User: The target is a DUF6292 domain-containing protein from Saccharomonospora: MEWELGSADPVVRGLRNYVRNVVETLGLNGDSSFVQSEPLTLYLAVDGHLPDYPNRDVALLWDEQHGWAGALETGCGEDLIVVSYLGDDPLPKPEIVAAYTVALLRGESPGQPVPPEFPVAEVRRGLRWMARTPDLAGSVGGRRGGAGEPVVGVPAKAS

The starting nanobody, numbered sequentially along its chain, is: QVQLVETGGGLVQPGGSLRLSCTASGFSINDAIMNWVRQAPGKGLEWLSGINPLVDSTYYADSVKGRFTISRDNAKNTLYLQMNSLQPDDTAVYFCAKYLAVLHPSSFRFEREWYWGQGTQVTVSS

A model of the two together, with the target as the first chain:
């Protein structure tokens, strides 16, 4: 696990504090999560299944550009496919992440189908604050200025 | 080989309706998130609508909600966009697009890809 690699970096410490609050709010075990520092990303295994896919694992994914997403195992491999993005806020209150997760597992189709785009500098600023205030990480809720919107590339086919 | 081919564009008067079609090959639209996106002259891309069969959901941008309806026909592997109450500012090239995002957990590698059709022109003019 790469938890110790980010202990001196306040951005990674902030994410770790935030994830701890999210994990606690979801009632998950500490072994459920994995953080990668470059690129800054998070995987969080959840308990439960989508109604139409009772045999496929579900996870929450997070990255600093697109925020939270729900993902579903592909059935034939280890790969996970994103099924929706939470949207709106890259660092919402843990209870908002929990509500999104519950809705996803109930088949209520929360969130949006395409990735939002968040200002990474603002996301990292929020994470640095959470490194200084571990009990409040994510408790204040969303950003005020940098709203995430679905972003679509230009029509030229990217490789 | 993934291919998306849009048809059904054309000239329509304000208040009119059109139905766009997007025929997919190389994959089943029942296994993918499918989208409609448009680009007005001199403007950037605007996402309009999406359908996600994995969670059985449809989604709309506020600008088209209530006027546009996304649907699909799995037997024909075809995505549709029904556009009603069209106005001059709906004039654009309309694209069908497949979005795929995958995490490979063993390498912790994210892949995100858009696959595009060539687009079909819609012109709303008196």
């Amino acid at each position: 696990m790469e938890w110790e690699l980010g202990s001196a970096d306040p951005v990674v410490r902030g994410l770790r504090n935030y994830v701890r609050n999210v994990v606690e709010t979801l009632g998950l075990n500490g072994d459920s999560s994995f953080v990668q520092s470059e690129p800054l990303t998070l995987y969080l295994a959840v308990d439960g299944h989508l109604p139409d896919y009772p045999n496929r694992d579900v996870a929450l994914l997070w990255d600093e550009q697109h925020g939270w997403a729900g993902a579903l195992e592909t059935g034939c491999g280890e790969d996970l496919i994103v099924v929706s993005y939470l949207g709106d806020d890259p660092l919402p209150k843990p209870e908002i992440v929990a509500a999104y997760t519950v809705a996803l597992l109930r088949g209520e189709s929360p969130g949006q189908p395409v990735p939002p785009e968040f200002p990474v500098a603002e996301v990292r600023r929020g994470l640095r604050w959470m490194a200084r205030t571990p009990d409040l990480a994510g408790s204040v809720g969303g950003r005020r200025g940098g709203a995430g919107e679905p972003v679509v590339g230009v029509p030229a086919k990217a490789s | 080989q993934v291919q998306l081919v849009e048809t059904g564009g054309g000239l329509v008067q304000p208040g009119g309706s059109l139905r766009l079609s997007c025929t997919a090959s190389g994959f089943s639209i029942n296994d993918a998130i499918m989208n409609w996106v448009r680009q007005a002259p001199g403007k950037g891309l605007e996402w309009l609508s999406g359908i996600n069969p994995l969670v059985d959901s449809t989604y709309y941008a506020d600008s088209v909600k209530g006027r546009f309806t996304i649907s699909r026909d799995n037997a024909k592997n075809t995505l549709y966009l029904q556009m009603n109450s069209l106005q001059p500012d709906d004039t654009a090239v309309y694209f069908c697009a497949k979005y795929l995002a995958v995490l490979h957990p063993s390498s912790f590698r994210f892949e995100r890809e858009w696959y595009w059709g060539q687009g079909t022109q819609v012109t709303v003019s008196s």

Reply: All structures and binding effects here are computed predictions that experiments would have to confirm.

User: In the first round, how does the binder swap Phe108→Tyr alter recognition of the target?

Reply: Predicted recognition worsens, so the starting design remains the parent. Phe108, in CDR3, rests against the target's Phe34, Gln36, Thr41 and Tyr43. The added hydroxyl may suit that patch poorly, but the variant cannot be placed reliably, so its contacts are unknown.

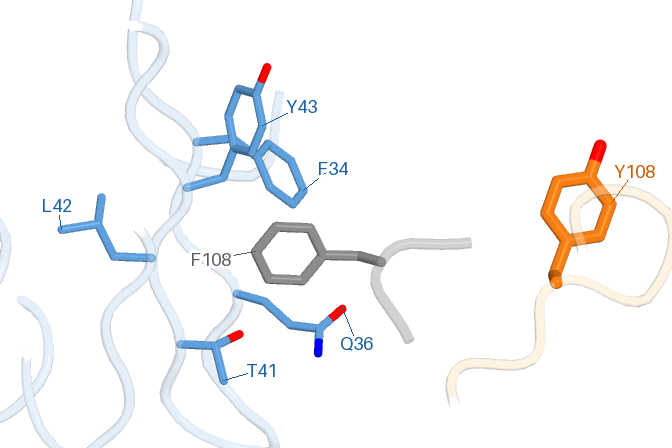
Phe108→Tyr is overlaid on the parent's pose near target Phe34, Gln36, Thr41 and Tyr43, with the old side chain gray, the new orange and target residues blue. In every panel, a dashed line is a polar contact in that particular model; the description keeps to bonds found in a majority of the models.

User: If the parent acquires Pro53→Ala, which way does binding move?

Reply: Sharply upward in the predictions, and this becomes the parent. Neither residue at this CDR2 position holds a steady target contact, and binder Leu103 loses its packing against target Tyr43. Contacts don't explain the gain; removing proline's rigid ring may let the loop settle better.

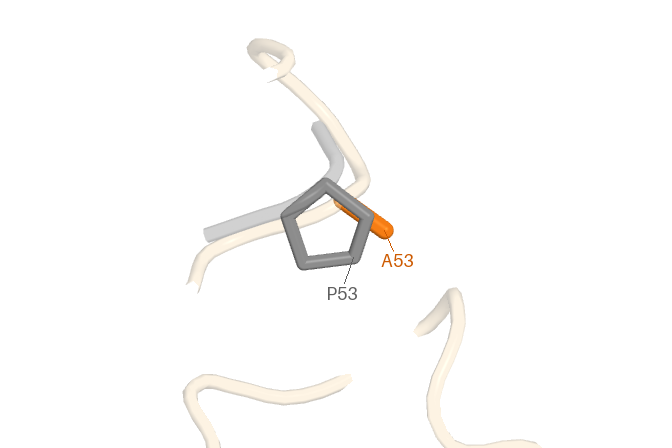
Pro53→Ala is shown, with no target residue close enough to draw.

User: Would Ile33→Pro strengthen the binder's grip?

Reply: No, the modelled grip is far weaker, so Ile33 stays. Both residues touch target Pro113 from CDR1. Although new contacts form elsewhere, binder Tyr99 loses its hydrogen bond to target Tyr85. Proline, lacking a backbone NH, may distort the local fold.

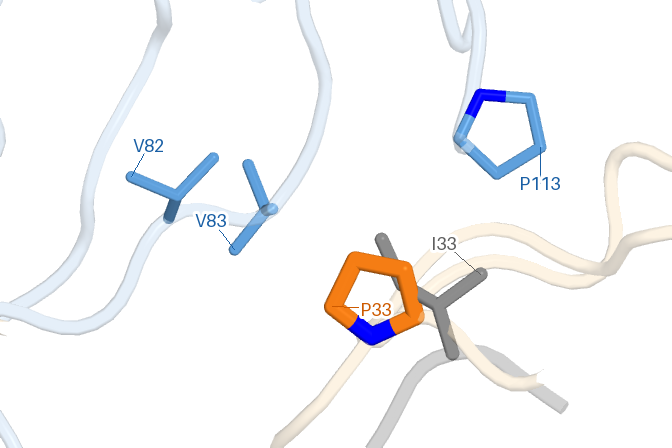
Ile33→Pro is shown beside target Val82, Val83 and Pro113.

User: Imagine the parent with only Leu54→Asp changed. How does its affinity compare?

Reply: Predicted affinity is much lower, so Leu54 stays. Aspartate keeps this CDR2 position's backbone hydrogen bond to target Tyr53, packs against that residue and forms a salt bridge with target Arg56. However, binder Val55 leaves target Val83. A charge may be costly beside this hydrophobic surface.

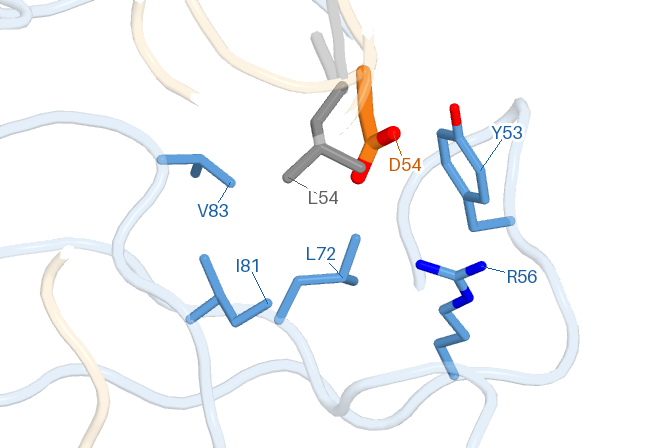
Leu54→Asp is shown among target Tyr53, Arg56, Leu72, Ile81 and Val83.

User: What does Tyr59→Val do to recognition?

Reply: Computed recognition worsens greatly, and the parent stands. Valine still touches target Pro113, but its CDR2 neighbour Ser57 loses a hydrogen bond to target Ser109. Extra CDR3 packing doesn't compensate. The broad aromatic ring probably covers this target loop better.

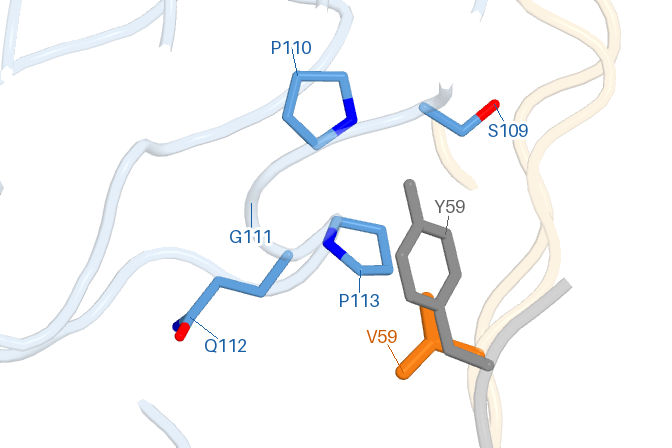
Tyr59→Val is shown along the target loop from Ser109 to Pro113.

User: Suppose the parent takes on Pro105→Arg. Where does binding go?

Reply: Upward, by prediction, making this the new parent. Proline at this CDR3 position touches only target Glu78. Arginine bridges to target Asp57, packs against Leu80 and hydrogen-bonds to Tyr43 and the Gly77 and Glu78 backbones, though binder Leu103 and Phe108 shed some contacts. A long, positive side chain plausibly suits this acidic region.

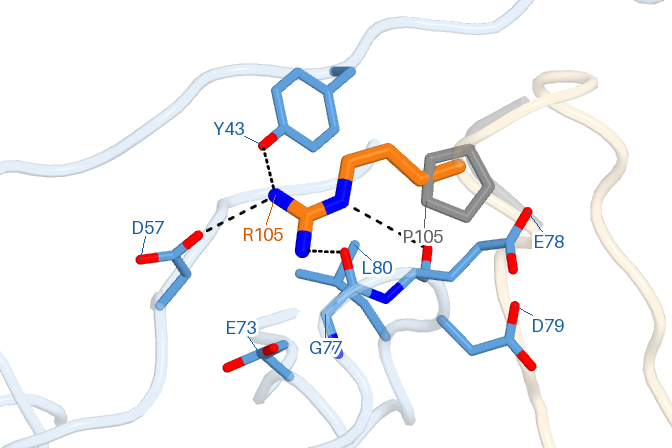
Pro105→Arg is shown among target Tyr43, Asp57, Glu73, Gly77, Glu78 and Leu80.

User: Does Trp114→Ser tighten the grip?

Reply: No, it is expected to loosen it severely, so Trp114 stays. This CDR3 tryptophan lies against target Val114 and Val152. The variant has no dependable modelled position, but small, polar serine presumably cannot cover those hydrophobic side chains.

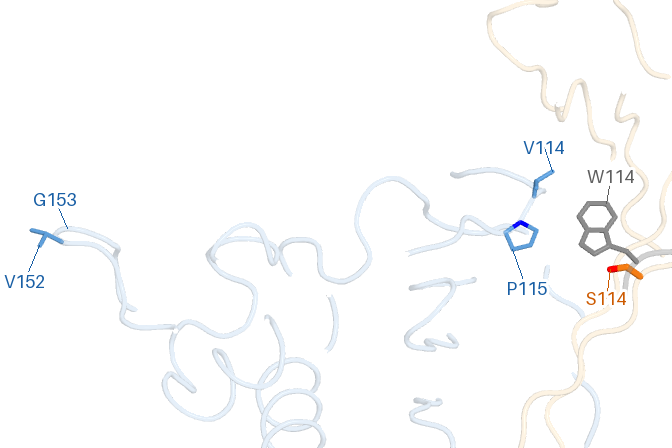
Trp114→Ser is shown near target Val114, Pro115 and Val152.

User: Picture a version differing only by Ser106→Phe. How does its affinity compare?

Reply: Predicted affinity is comparable, and the parent keeps Ser106. This CDR3 position trades a hydrogen bond to target Glu78 for packing against it, while binder Arg105 loses a bond to that residue's backbone. Neither bond appears essential.

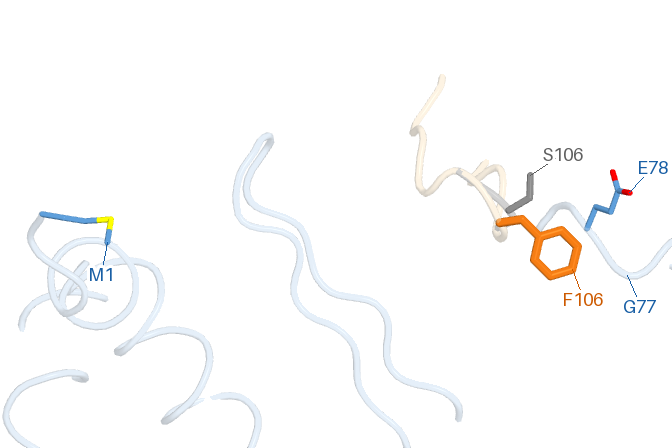
Ser106→Phe is shown near target Met1, Gly77 and Glu78.

User: How does Leu103→Phe change the way the binder recognises the target?

Reply: Modelled recognition improves, and the swap joins the parent. Phenylalanine preserves this CDR3 position's backbone hydrogen bond with target Leu80 and its packing against Tyr43 and Leu61, and also reaches Thr41. Binder Phe108 regains target Gln36 and Thr41. The larger ring seems to fill this strand surface better, despite lost hydrogen bonds to target Glu78.

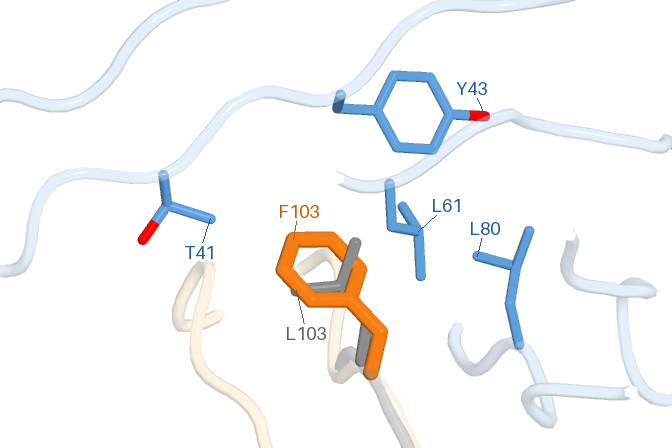
Leu103→Phe is shown against target Thr41, Tyr43, Leu61 and Leu80.

User: If Arg109→Ser enters the parent, which direction does binding take?

Reply: It is predicted to stay flat, so Arg109 remains. Neither residue makes lasting contact with the target, which suggests this CDR3 side chain contributes little to the interface.

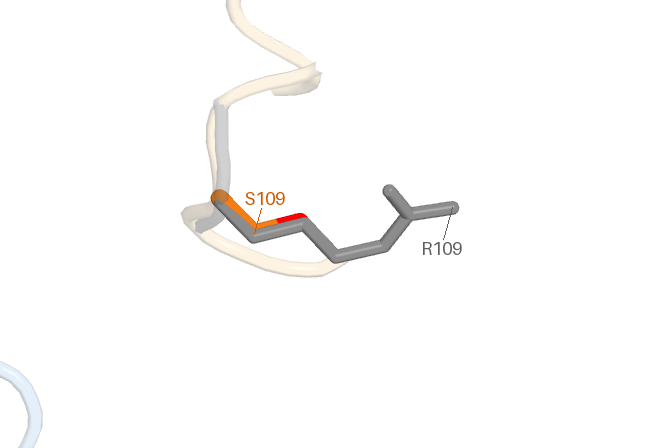
Arg109→Ser is shown, with no target residue within drawing range.

User: Would His104→Leu give a firmer hold?

Reply: No, computed binding stays roughly where it is, and His104 remains. This CDR3 histidine both touches and hydrogen-bonds to target Asp79. Leucine keeps only the packing, so the bond looks dispensable.

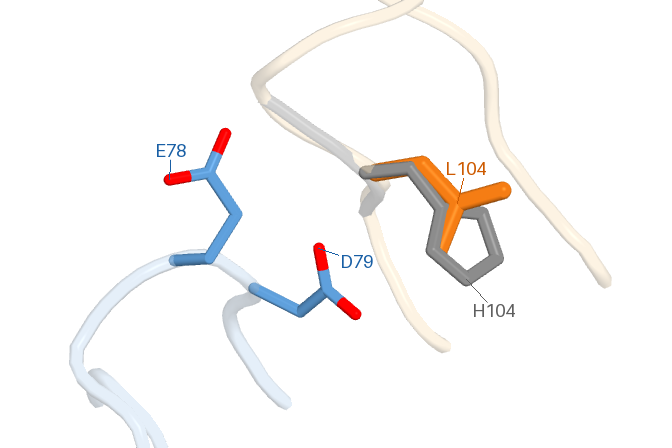
His104→Leu is shown beside target Glu78 and Asp79.

User: With Ala101→Tyr as the only difference, how does affinity compare?

Reply: Expected affinity is far lower, so Ala101 stays. Tyrosine keeps CDR3's backbone pairing with target Val82 and reaches Tyr85 and Pro115. But binder Ile33, Phe103 and Trp114 lose contact with target Pro113, Thr41 and Val114, respectively. The bulky ring may wedge the surrounding interface apart.

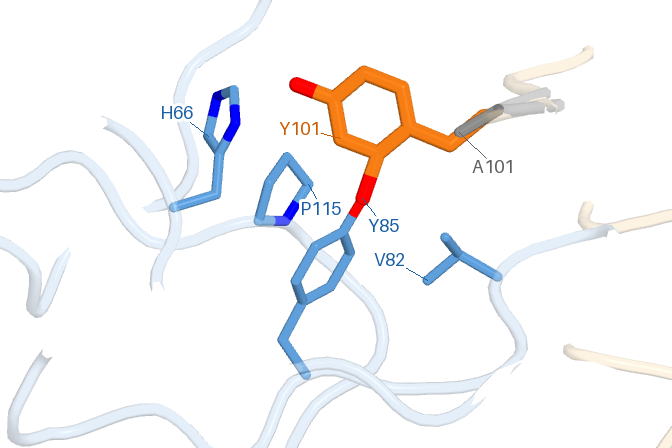
Ala101→Tyr is shown among target His66, Val82, Tyr85 and Pro115.

User: How does Leu54→Thr affect recognition?

Reply: Predicted recognition worsens, and the parent keeps leucine. Threonine retains target Tyr53 but exchanges Ile81 for Leu72, and binder Asn52 and Val55 both lose their contacts with target Val83. Together with the aspartate result, this suggests CDR2 sits better with a larger hydrophobic residue here.

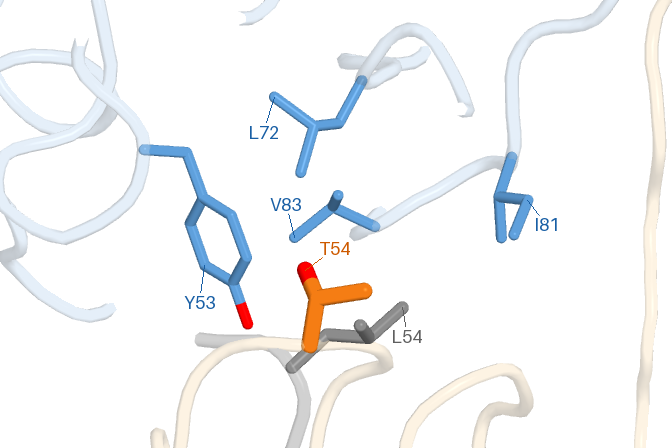
Leu54→Thr is shown among target Tyr53, Leu72, Ile81 and Val83.

User: Say the parent acquires His104→Arg. Which way does binding move?

Reply: Probably nowhere, according to the predictions, so His104 stays. Arginine replaces the hydrogen bond to target Asp79 with a salt bridge and keeps the packing. Since leucine does equally well, charge seems unimportant here.

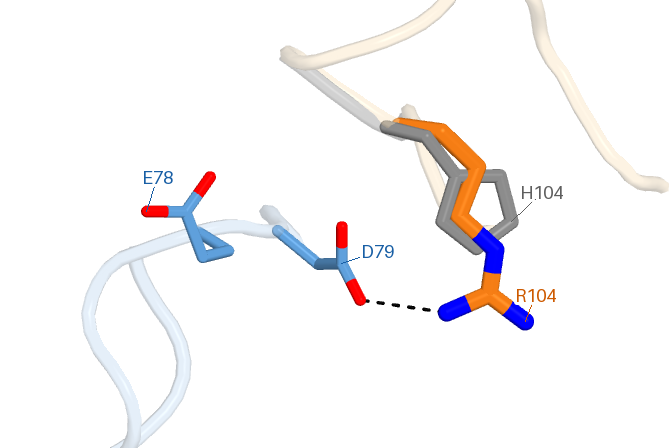
His104→Arg is shown next to target Glu78 and Asp79.

User: Would Ser57→Gln strengthen the grip?

Reply: No, modelled binding is about the same, and Ser57 remains. The hydrogen bond to target Ser109 gives way to packing. Around target Val83, binder Ile33 gains contact, Val55 loses it and Asn52 trades a hydrogen bond for packing, changes that may cancel out.

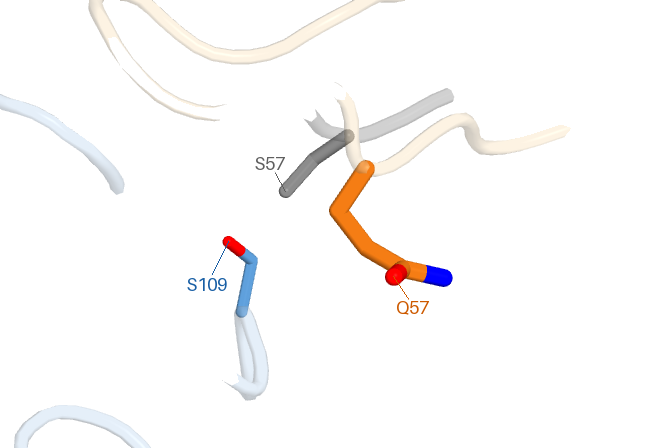
Ser57→Gln is shown beside target Ser109.

User: Imagine only Ser106→Met changes. What happens to affinity?

Reply: Computed affinity is roughly unchanged, so the parent stands. Serine now only grazes target Glu78, as does methionine. With phenylalanine also tolerated, this position looks peripheral.

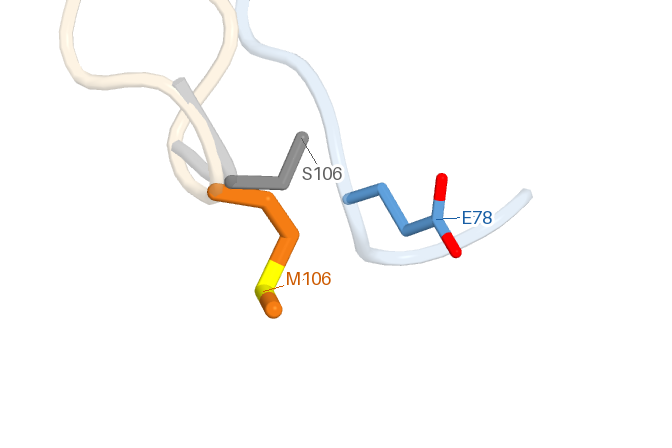
Ser106→Met is shown near target Glu78.

User: How does Tyr99→His alter recognition?

Reply: Predicted recognition is essentially unchanged, and Tyr99 stays. Histidine at this CDR3 position stops packing against target Tyr85 but still hydrogen-bonds to it and touches Pro115. A smaller polar ring apparently suffices.

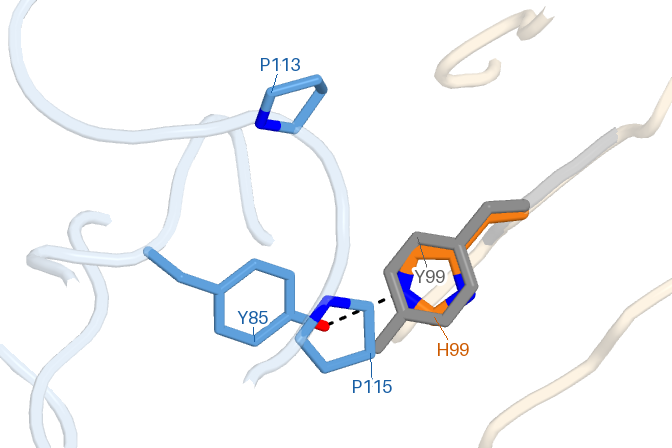
Tyr99→His is shown with target Tyr85, Pro113 and Pro115.

User: If the parent picks up Arg105→Lys, where does binding go?

Reply: It is expected to stay level, so Arg105 remains. In this parent, arginine bridges to target Glu73 and hydrogen-bonds to Tyr43, Gly77 and Glu78, whereas lysine simply lies against Glu78 and Leu80. Arginine's earlier gain may therefore owe more to length, general positive charge or the removal of proline than to those particular bonds.

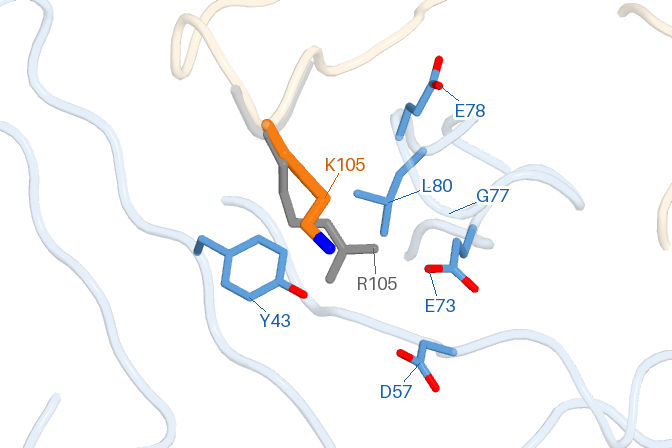
Arg105→Lys is shown among target Tyr43, Glu73, Gly77, Glu78 and Leu80.

User: Which design ranks highest overall?

Reply: The one carrying Pro53→Ala, Leu103→Phe and Pro105→Arg, which has a confidently modelled interface and is predicted to bind far better than the start: QVQLVETGGGLVQPGGSLRLSCTASGFSINDAIMNWVRQAPGKGLEWLSGINALVDSTYYADSVKGRFTISRDNAKNTLYLQMNSLQPDDTAVYFCAKYLAVFHRSSFRFEREWYWGQGTQVTVSS

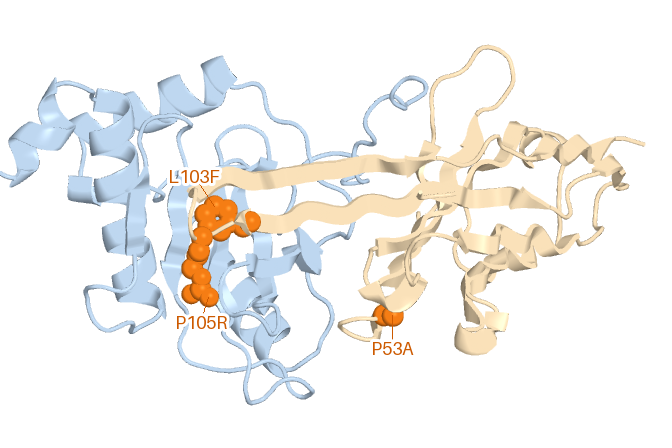
The whole final complex is shown with the target pale blue, the binder pale orange and the side chains that differ from the start as orange spheres.

User: What does this target want from a binder?

Reply: The predictions favor a CDR3 that pairs its backbone with target Leu80 and Val82, using a small residue at binder position 101 and phenylalanine at 103. They also favor binder Phe108 on the neighbouring strands and Trp114 against target Val114 and Val152. Binder position 105 does well with arginine or lysine, and 99 with a hydrogen-bonding ring. In the binder's other loops, Ile33, Ala53, a hydrophobic Leu54 and an aromatic Tyr59 are preferred. Positions 57, 104, 106 and 109 tolerate the swaps tried.

The predictions argue against proline at binder positions 33, 53 and 105, short polar residues at 54 and 114, valine at 59, a bulky ring at 101 and an added hydroxyl at 108. Extra contacts from one side chain seem to help only when the surrounding interface can accommodate it.